Substitutions in a nanobody directed at a bacterial DUF4143 domain-containing protein

Target, a bacterial DUF4143 domain-containing protein: MRHLRTRGDLREIDLIVERGDRRVVAIEVKLTQRVDDADVRNLRWLAATIGDDLLDAVVVTTGRTAYRRRDGIAVVPAALLGP

Starting nanobody (VHH): QVQLVESGGGLAKPGGSLRLSCVATGTITGIGFMGWYRQAPGKDRELVAEIDSAGRATYADSVKGRFTISRDDAKNAVYLQMSDLKSEDTAVYYCNIDDYELTPHKLRIRTYWGQGTRVTVSS

Predicted complex (target, then binder):
């Protein structure tokens, strides 16, 4: 399911539908080891726009550590997602 | 296809004012963020101000209190009112937009940039 779009003019965030309801998990891939507020502004916009239909928001990174940001967005290294 | 046209740049004296305008034309789905960046000779492009679809603005520290960003969604336009201009404000100013397309499976974000408008502040 990976969309790795590293070009500066088009970015895509995949929305994965859970078990046939309308709620989704949003996944954005970033070519960065550290995630700042600018890196997640699209996920924050999405959360504000679709509200409770967003089950979780995840940014996939080139870093080494998985953690949860203060705003609730999960940061997950690409290496942990595996095949 | 989207094109951005900046205008309003030029020469100003310290303490003066300029108003930059940027109008987006073409096939636009939904503009989420609009912003102004600047690039002085020999420096990296930097954010000056941005404004989201709810009208919330964020400013670089160097321009807070002197510059005001605004948007007019009926015209697909973003503006930068620059007051109390200083020589360090001399740069080429670029507008950009993020055009958002939300579908059941994806959020697509397309970033478009204008060609730039030159602002020169000199005594």
């Amino acid at each position: 399911m990976r969309h790795l779009r590293t070009r500066g003019d088009l970015r895509e965030i995949d929305l994965i539908v859970e078990r046939g309801d309308r709620r989704v998990v949003a996944i954005e891939v970033k070519l960065t080891q550290r995630v700042d507020d600018a890196d997640v502004r699209n996920l924050r916009w999405l959360a504000a726009t679709i509200g409770d239909d967003l089950l979780d928001a995840v940014v996939v990174t080139t870093g080494r550590t998985a953690y949860r940001r203060r705003d609730g967005i999960a940061v997950v290294p690409a290496a942990l997602l595996g095949p | 296809q989207v094109q951005l046209v900046e205008s309003g740049g030029g020469l100003a004296k310290p303490g003066g004012s300029l108003r930059l305008s940027c109008v987006a034309t073409g096939t636009i789905t939904g503009i989420g963020f609009m912003g102004w960046y600047r690039q002085a000779p020999g420096k990296d492009r930097e954010l000056v101000a941005e404004i989201d679809s709810a009208g919330r603005a964020t400013y670089a520290d160097s321009v807070k209190g002197r510059f005001t960003i605004s948007r007019d969604d009926a015209k697909n336009a973003v503006y930068l009112q620059m007051s109390d201009l200083k020589s360090e404000d001399t740069a080429v100013y670029y507008c950009n937009i993020d055009d958002y397309e939300l579908t059941p499976h994806k959020l697509r974000i397309r970033t478009y940039w204008g060609q730039g408008t030159r602002v020169t502040v000199s005594s």

The site comprised a target strand running from L10 to L15, the preceding loop residue D9, and a helix bearing R41, N42, W45 and L46. The binder's CDR3 lay along the strand, with H105, L107, I109 and T111 forming backbone hydrogen bonds to target L15, I13, R11 and D9, respectively. At the helix, binder F33 and Y100 rested against target W45, while binder E50 and D98 formed salt bridges with target R41. Numbering is sequential along each chain and follows no antibody scheme. All structures and outcomes were computed, and none was measured in a laboratory. Each round modified the best binder so far, termed the template.

In round 1, T111S was a predicted improvement for binding and entered the template. Serine at this CDR3 position kept the backbone hydrogen bond to target D9 but lacked threonine's hydrogen bond to target R11. The contacts therefore did not explain the gain.

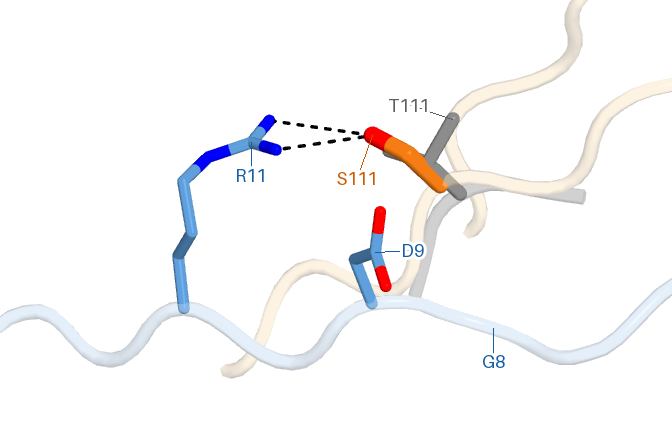
Binder T111S near target G8, D9 and R11, with the old side chain in gray, the new one in orange and target residues in blue. Here and below, any dashes link polar atoms that lie close in one sampled model; the text goes by what most predictions agree on, which may be fewer bonds.

As a result of F33L+R108K+I109V in round 2, predicted affinity fell, and the template was retained. In CDR1, L33 lay against target R41 as phenylalanine had. In CDR3, K108 still touched target E12 but lost arginine's salt bridge to it and the contact with target L10. Binder V109, a carbon shorter than isoleucine, no longer reached target I13. Either CDR3 change could have loosened the fit along the strand, but their effects were not separated.

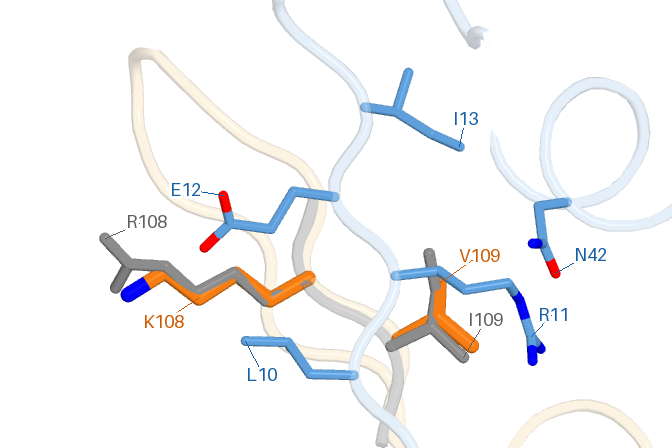
Binder I109V+R108K with target L10, R11, E12, I13 and N42.

Judged against the template, the Y100M+H105S+R110Y variant of round 3 had a firmer modelled hold on the target, and all three CDR3 substitutions were carried forward. Binder M100 stayed against target W45 while giving up tyrosine's hydrogen bond to target N42. Binder S105 preserved the backbone bond to target L15, and Y110 took over arginine's contact with target L10. Binder F33 also regained contact with target W45. A flexible, nonpolar methionine may suit the tryptophan ring, and an aromatic ring may suit the leucine, but no single substitution could be credited.

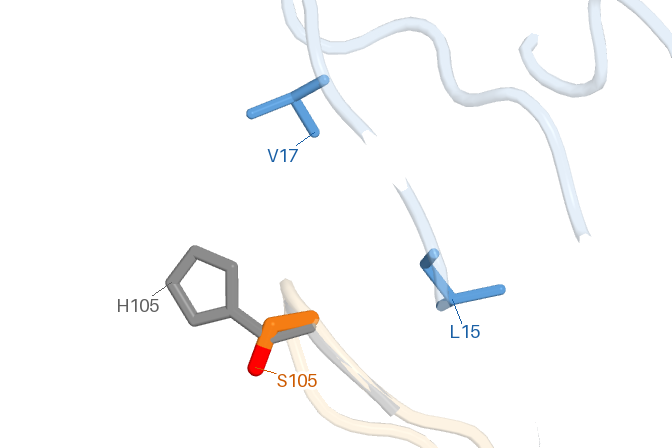
Binder H105S beside target L15 and V17.

Introduced in round 4, P104F was a predicted setback for binding and was not kept. This CDR3 proline had only grazed target L15, V17 and V24, and the larger phenylalanine made merely glancing contact with L15 and V17. Because proline restricts the backbone, it may have helped shape the loop just ahead of the paired strand.

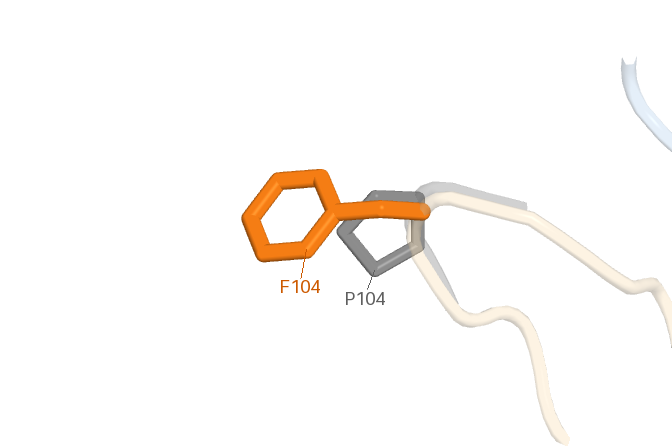
The P104F substitution in the binder.

With F33E+R108K+Y112G in round 5, predicted affinity dropped sharply, and the template stood. The variant could not be placed reliably on the target. In the template, binder F33 had lain against target R41 and W45, R108 had touched target L10 and formed a salt bridge with E12, and Y112 in CDR3 had contacted target R7. Removing both aromatic rings plausibly cost packing surface. R108K had now appeared in two unfavorable combinations, although never alone.

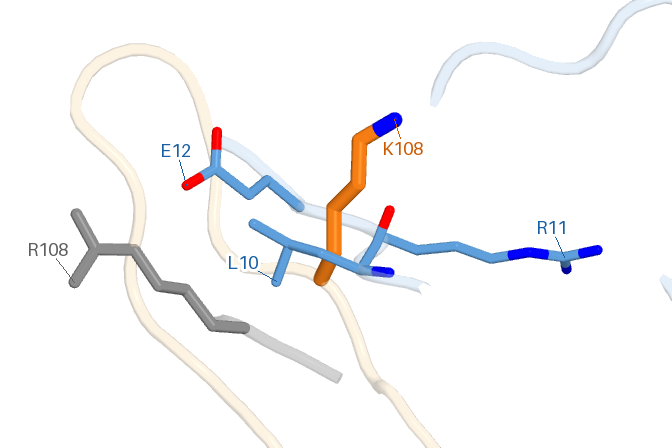
Binder R108K, with the variant superimposed on the template's pose, near target L10, R11 and E12.

Relative to the template, the P104L+I109L+S111Q variant of round 6 had a far looser computed hold and was discarded. No dependable arrangement of the complex emerged. The substitutions removed the loop proline and altered two strand-pairing residues, including binder I109, which had fitted against target R11, I13 and N42. Leucine branches farther from the backbone than isoleucine and might fit that space poorly, but any of the three could have contributed.

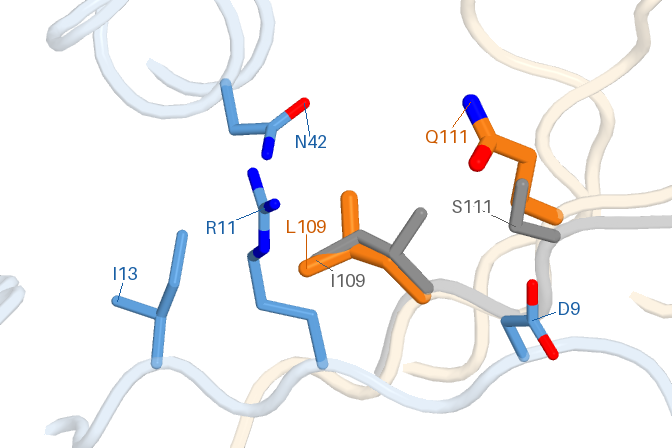
Binder I109L+S111Q with target D9, R11, I13 and N42.

In round 7, I109M alone was a setback for predicted binding, so isoleucine stayed. Methionine preserved the backbone bond to target R11 and the packing against R11, I13 and N42. It also reached target E12, while binder D98 gained a salt bridge to target R11. These added contacts did not account for the decline. One possibility is that the stiffer, β-branched isoleucine better supported an extended strand.

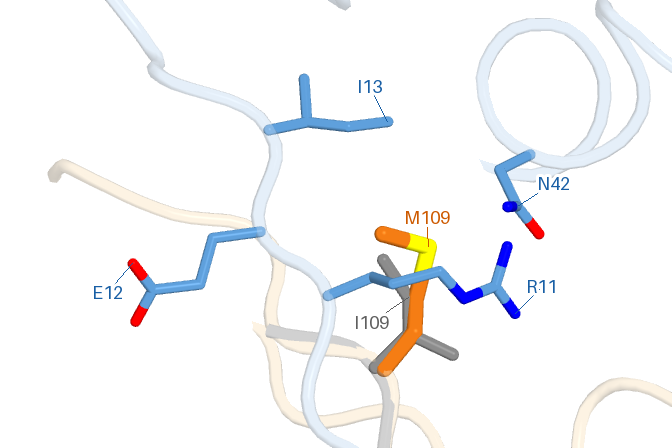
Binder I109M among target R11, E12, I13 and N42.

As a result of S105N in round 8, predicted affinity was neither gained nor lost, and the template kept serine. Asparagine made the same hydrogen bond to target L15. That bond joined the two backbones, which probably left little role for the side chain.

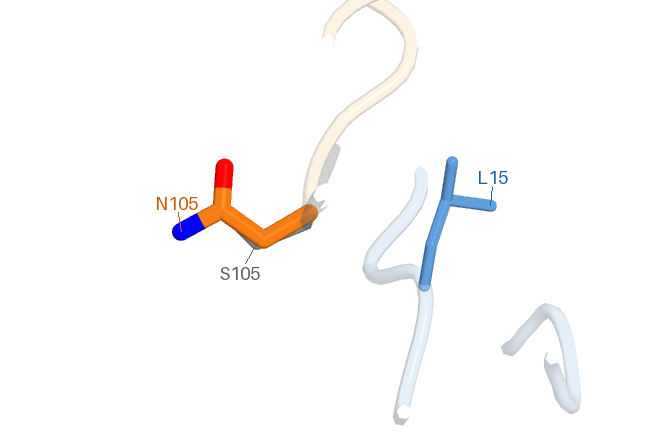
Binder S105N opposite target L15.

Compared with the template, the S105G variant of round 9 had a modelled hold that was neither firmer nor looser, and it was not adopted. The backbone bond to target L15 survived even without a side chain. Elsewhere, binder D98 gained a salt bridge to target R11, and binder L102 lost contact with target L46. The similar results for serine, asparagine and glycine suggested that position 105 acted mainly through its backbone.

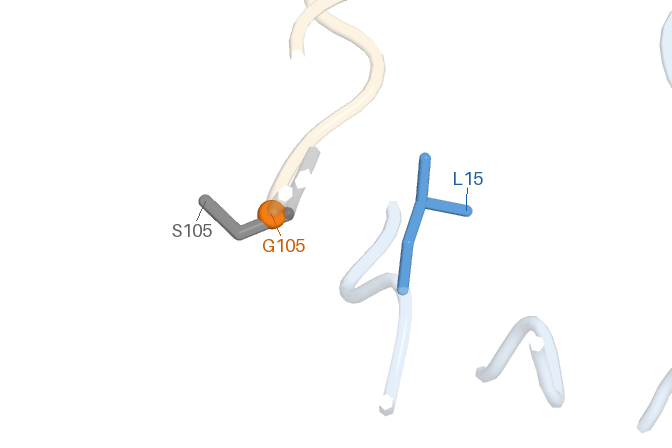
Binder S105G opposite target L15.

Introduced in round 10, L107S was a large predicted setback for binding and was rejected. In the middle of the CDR3 strand, leucine had formed a backbone bond with target I13 and nestled against target I13, W45 and L46, spanning strand and helix. The serine variant had no well-defined placement. A small polar side chain presumably could not cover this hydrophobic patch, which pointed to binder L107 as an anchor.

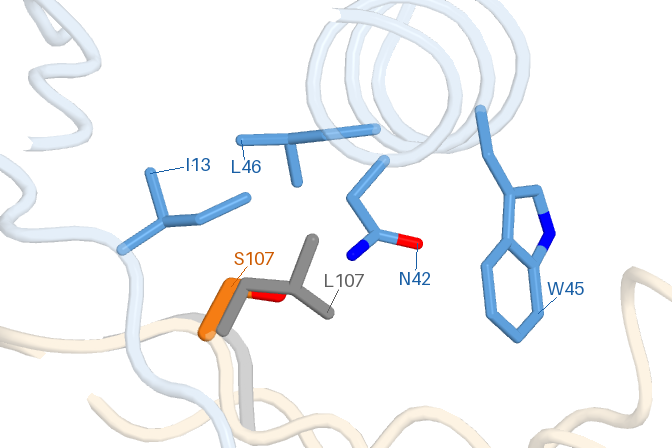
Binder L107S with target I13, N42, W45 and L46.

Through A54F in round 11, predicted affinity was gained, and the variant became the template. Alanine at this CDR2 position had made no consistent contact with the target, whereas phenylalanine lay against target W45, A48 and T49. The ring probably helped by covering largely nonpolar helix surface that a methyl group could not reach.

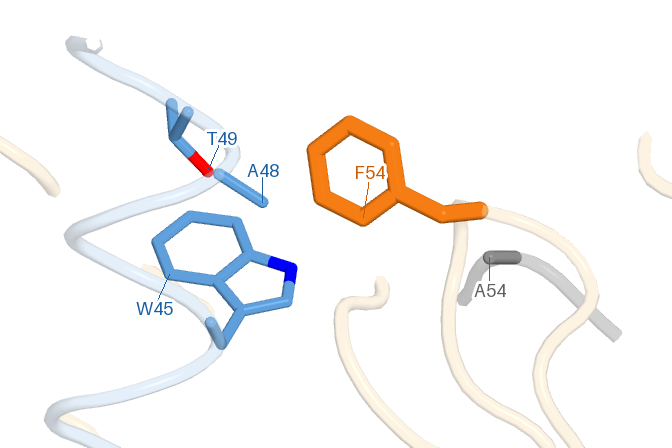
Binder A54F with target W45, A48 and T49.

Judged against this new template, the G32Y+S53Y+S111Y variant of round 12 had a far looser predicted hold and was dropped. Previously, binder G32 in CDR1 had skimmed target W45, S53 in CDR2 had hydrogen-bonded to that tryptophan, and S111 had both paired with and rested against target D9. Bulky rings at these small positions may have crowded the interface. The variant's position on the target was too uncertain to establish this or to single out one substitution.

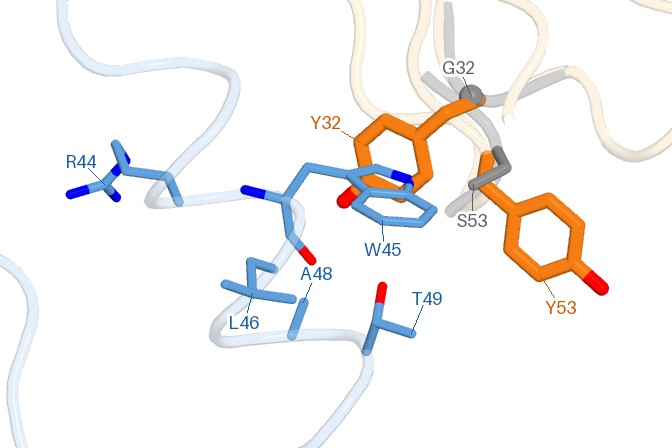
Binder G32Y+S53Y, with the variant superimposed on the template's pose, near target R44, W45, L46, A48 and T49.

Introduced alone in round 13, G32Y was a large setback for predicted binding, and glycine was retained. Tyrosine made no lasting target contact in place of glycine's light touch on target W45. There may have been too little room for the ring, or CDR1 may have needed a backbone shape that glycine adopts easily. G32Y was thus sufficient for a loss like that of round 12, although this did not show the other two tyrosines to be harmless.

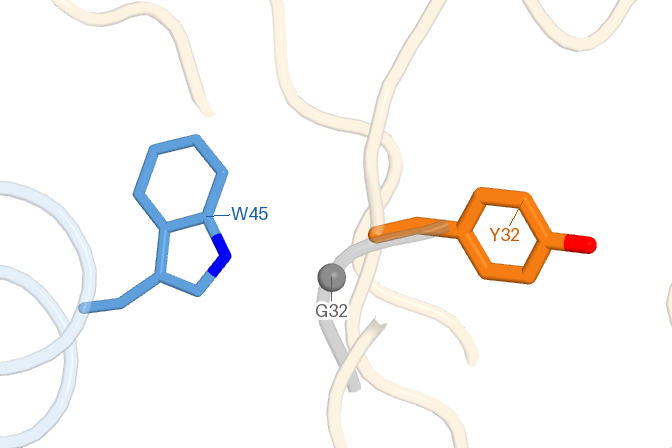
Binder G32Y near target W45.

Following R56T+A57T+S111T in round 14, expected affinity was essentially unchanged, and the template stood. In CDR2, binder R56 had only brushed target R44, W45 and A48, and neither T56 nor either residue at 57 engaged the target consistently. Binder T111 kept the backbone bond to target D9 and exchanged packing against it for a hydrogen bond to target R11. Binder F54 lost contact with target T49. Reversing the round 1 substitution thus carried no evident cost here, so serine's advantage may have depended on context or been offset by the CDR2 changes.

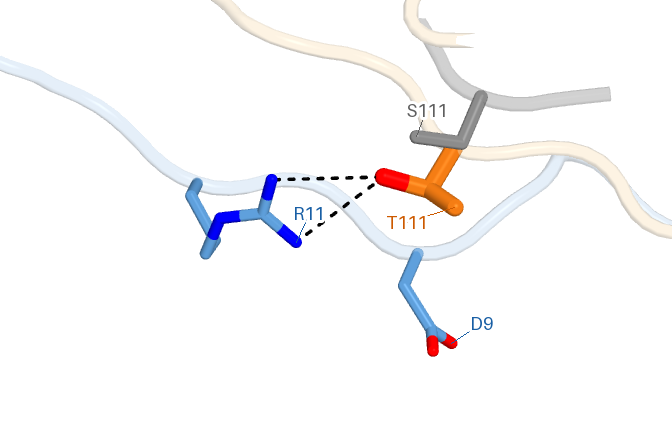
Binder S111T beside target D9 and R11.

Set against the template, the M100K variant of round 15 had a far looser computed hold and was not kept. Lysine still lay against target W45 and added a hydrogen bond to target N42, but binder F54 lost its contacts with target W45 and T49. A positive charge may have been poorly tolerated in the nonpolar cluster around the tryptophan, on a helix that already carried R41 and R44. The new hydrogen bond evidently did not compensate.

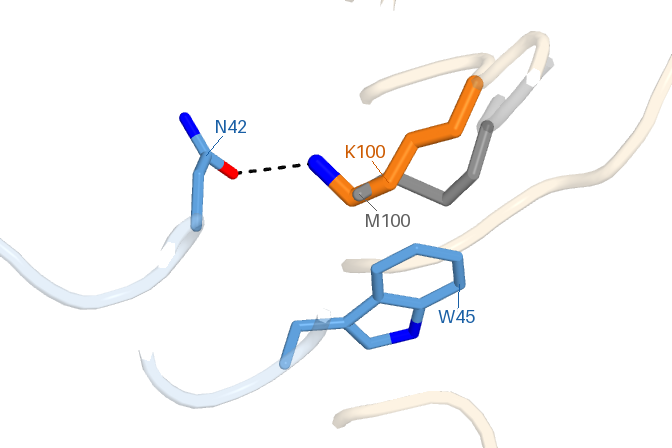
Binder M100K with target N42 and W45.

In round 16, I109P was a large predicted setback for binding and was rejected. Proline still touched target R11 but lost the backbone bond to it, along with the packing against target I13 and N42. The backbone bond between binder S111 and target D9 also disappeared. Proline has no amide hydrogen to donate and fits poorly within a strand, so it probably unzipped this end of the pairing.

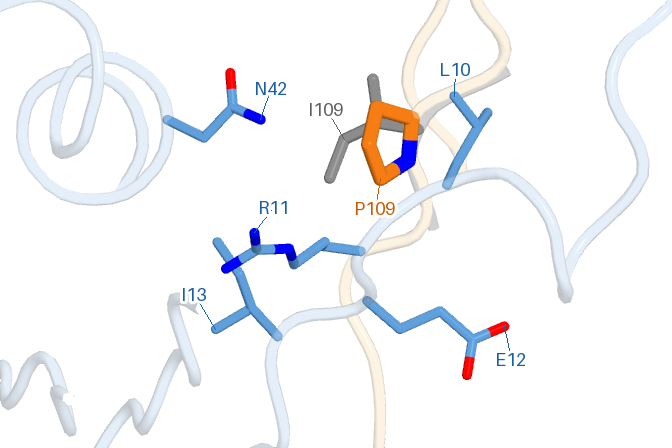
Binder I109P with target L10, R11, E12, I13 and N42.

The best design overall was the template established in round 11, carrying A54F+Y100M+H105S+R110Y+T111S. Its predicted binding was far better than that of the starting nanobody, and its interface was modelled with confidence.

Final sequence: QVQLVESGGGLAKPGGSLRLSCVATGTITGIGFMGWYRQAPGKDRELVAEIDSFGRATYADSVKGRFTISRDDAKNAVYLQMSDLKSEDTAVYYCNIDDMELTPSKLRIYSYWGQGTRVTVSS

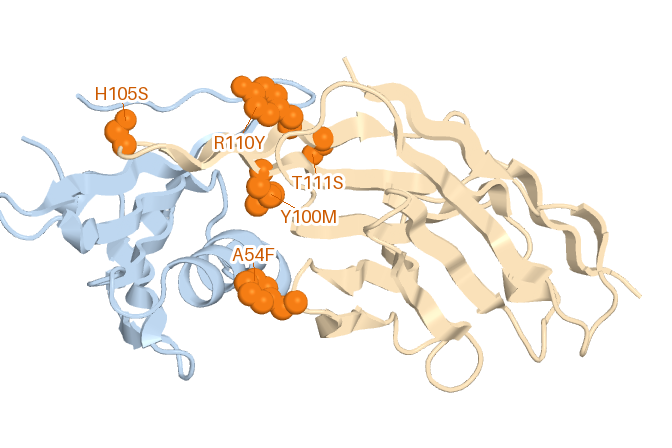
The whole final complex, with the target in pale blue, the binder in pale orange and side chains that differ from the start as orange spheres.

Taken together, the predictions favored a binder whose CDR3 paired with the target from D9 to L15 through the backbones of positions 105, 107, 109 and 111. Leucine at 107 covered target I13, W45 and L46, and isoleucine at 109 was preferred to methionine and especially to proline. Position 105 accepted serine, asparagine or glycine, and 111 was suited by serine or, in one combination, threonine. Charged partners flanked this core in the final model, with binder E50 and D98 meeting target R41, K106 meeting target D14, and R108 meeting target E12, although none was varied alone.

At the helix, the predictions favored surrounding target W45 with the nonpolar side chains of binder F33, F54 and M100, alongside a hydrogen bond from S53. They argued against a small polar residue at binder position 107, proline within the paired strand, a positive charge at 100, a bulky ring in place of G32, and the replacement of P104 with a large hydrophobic residue.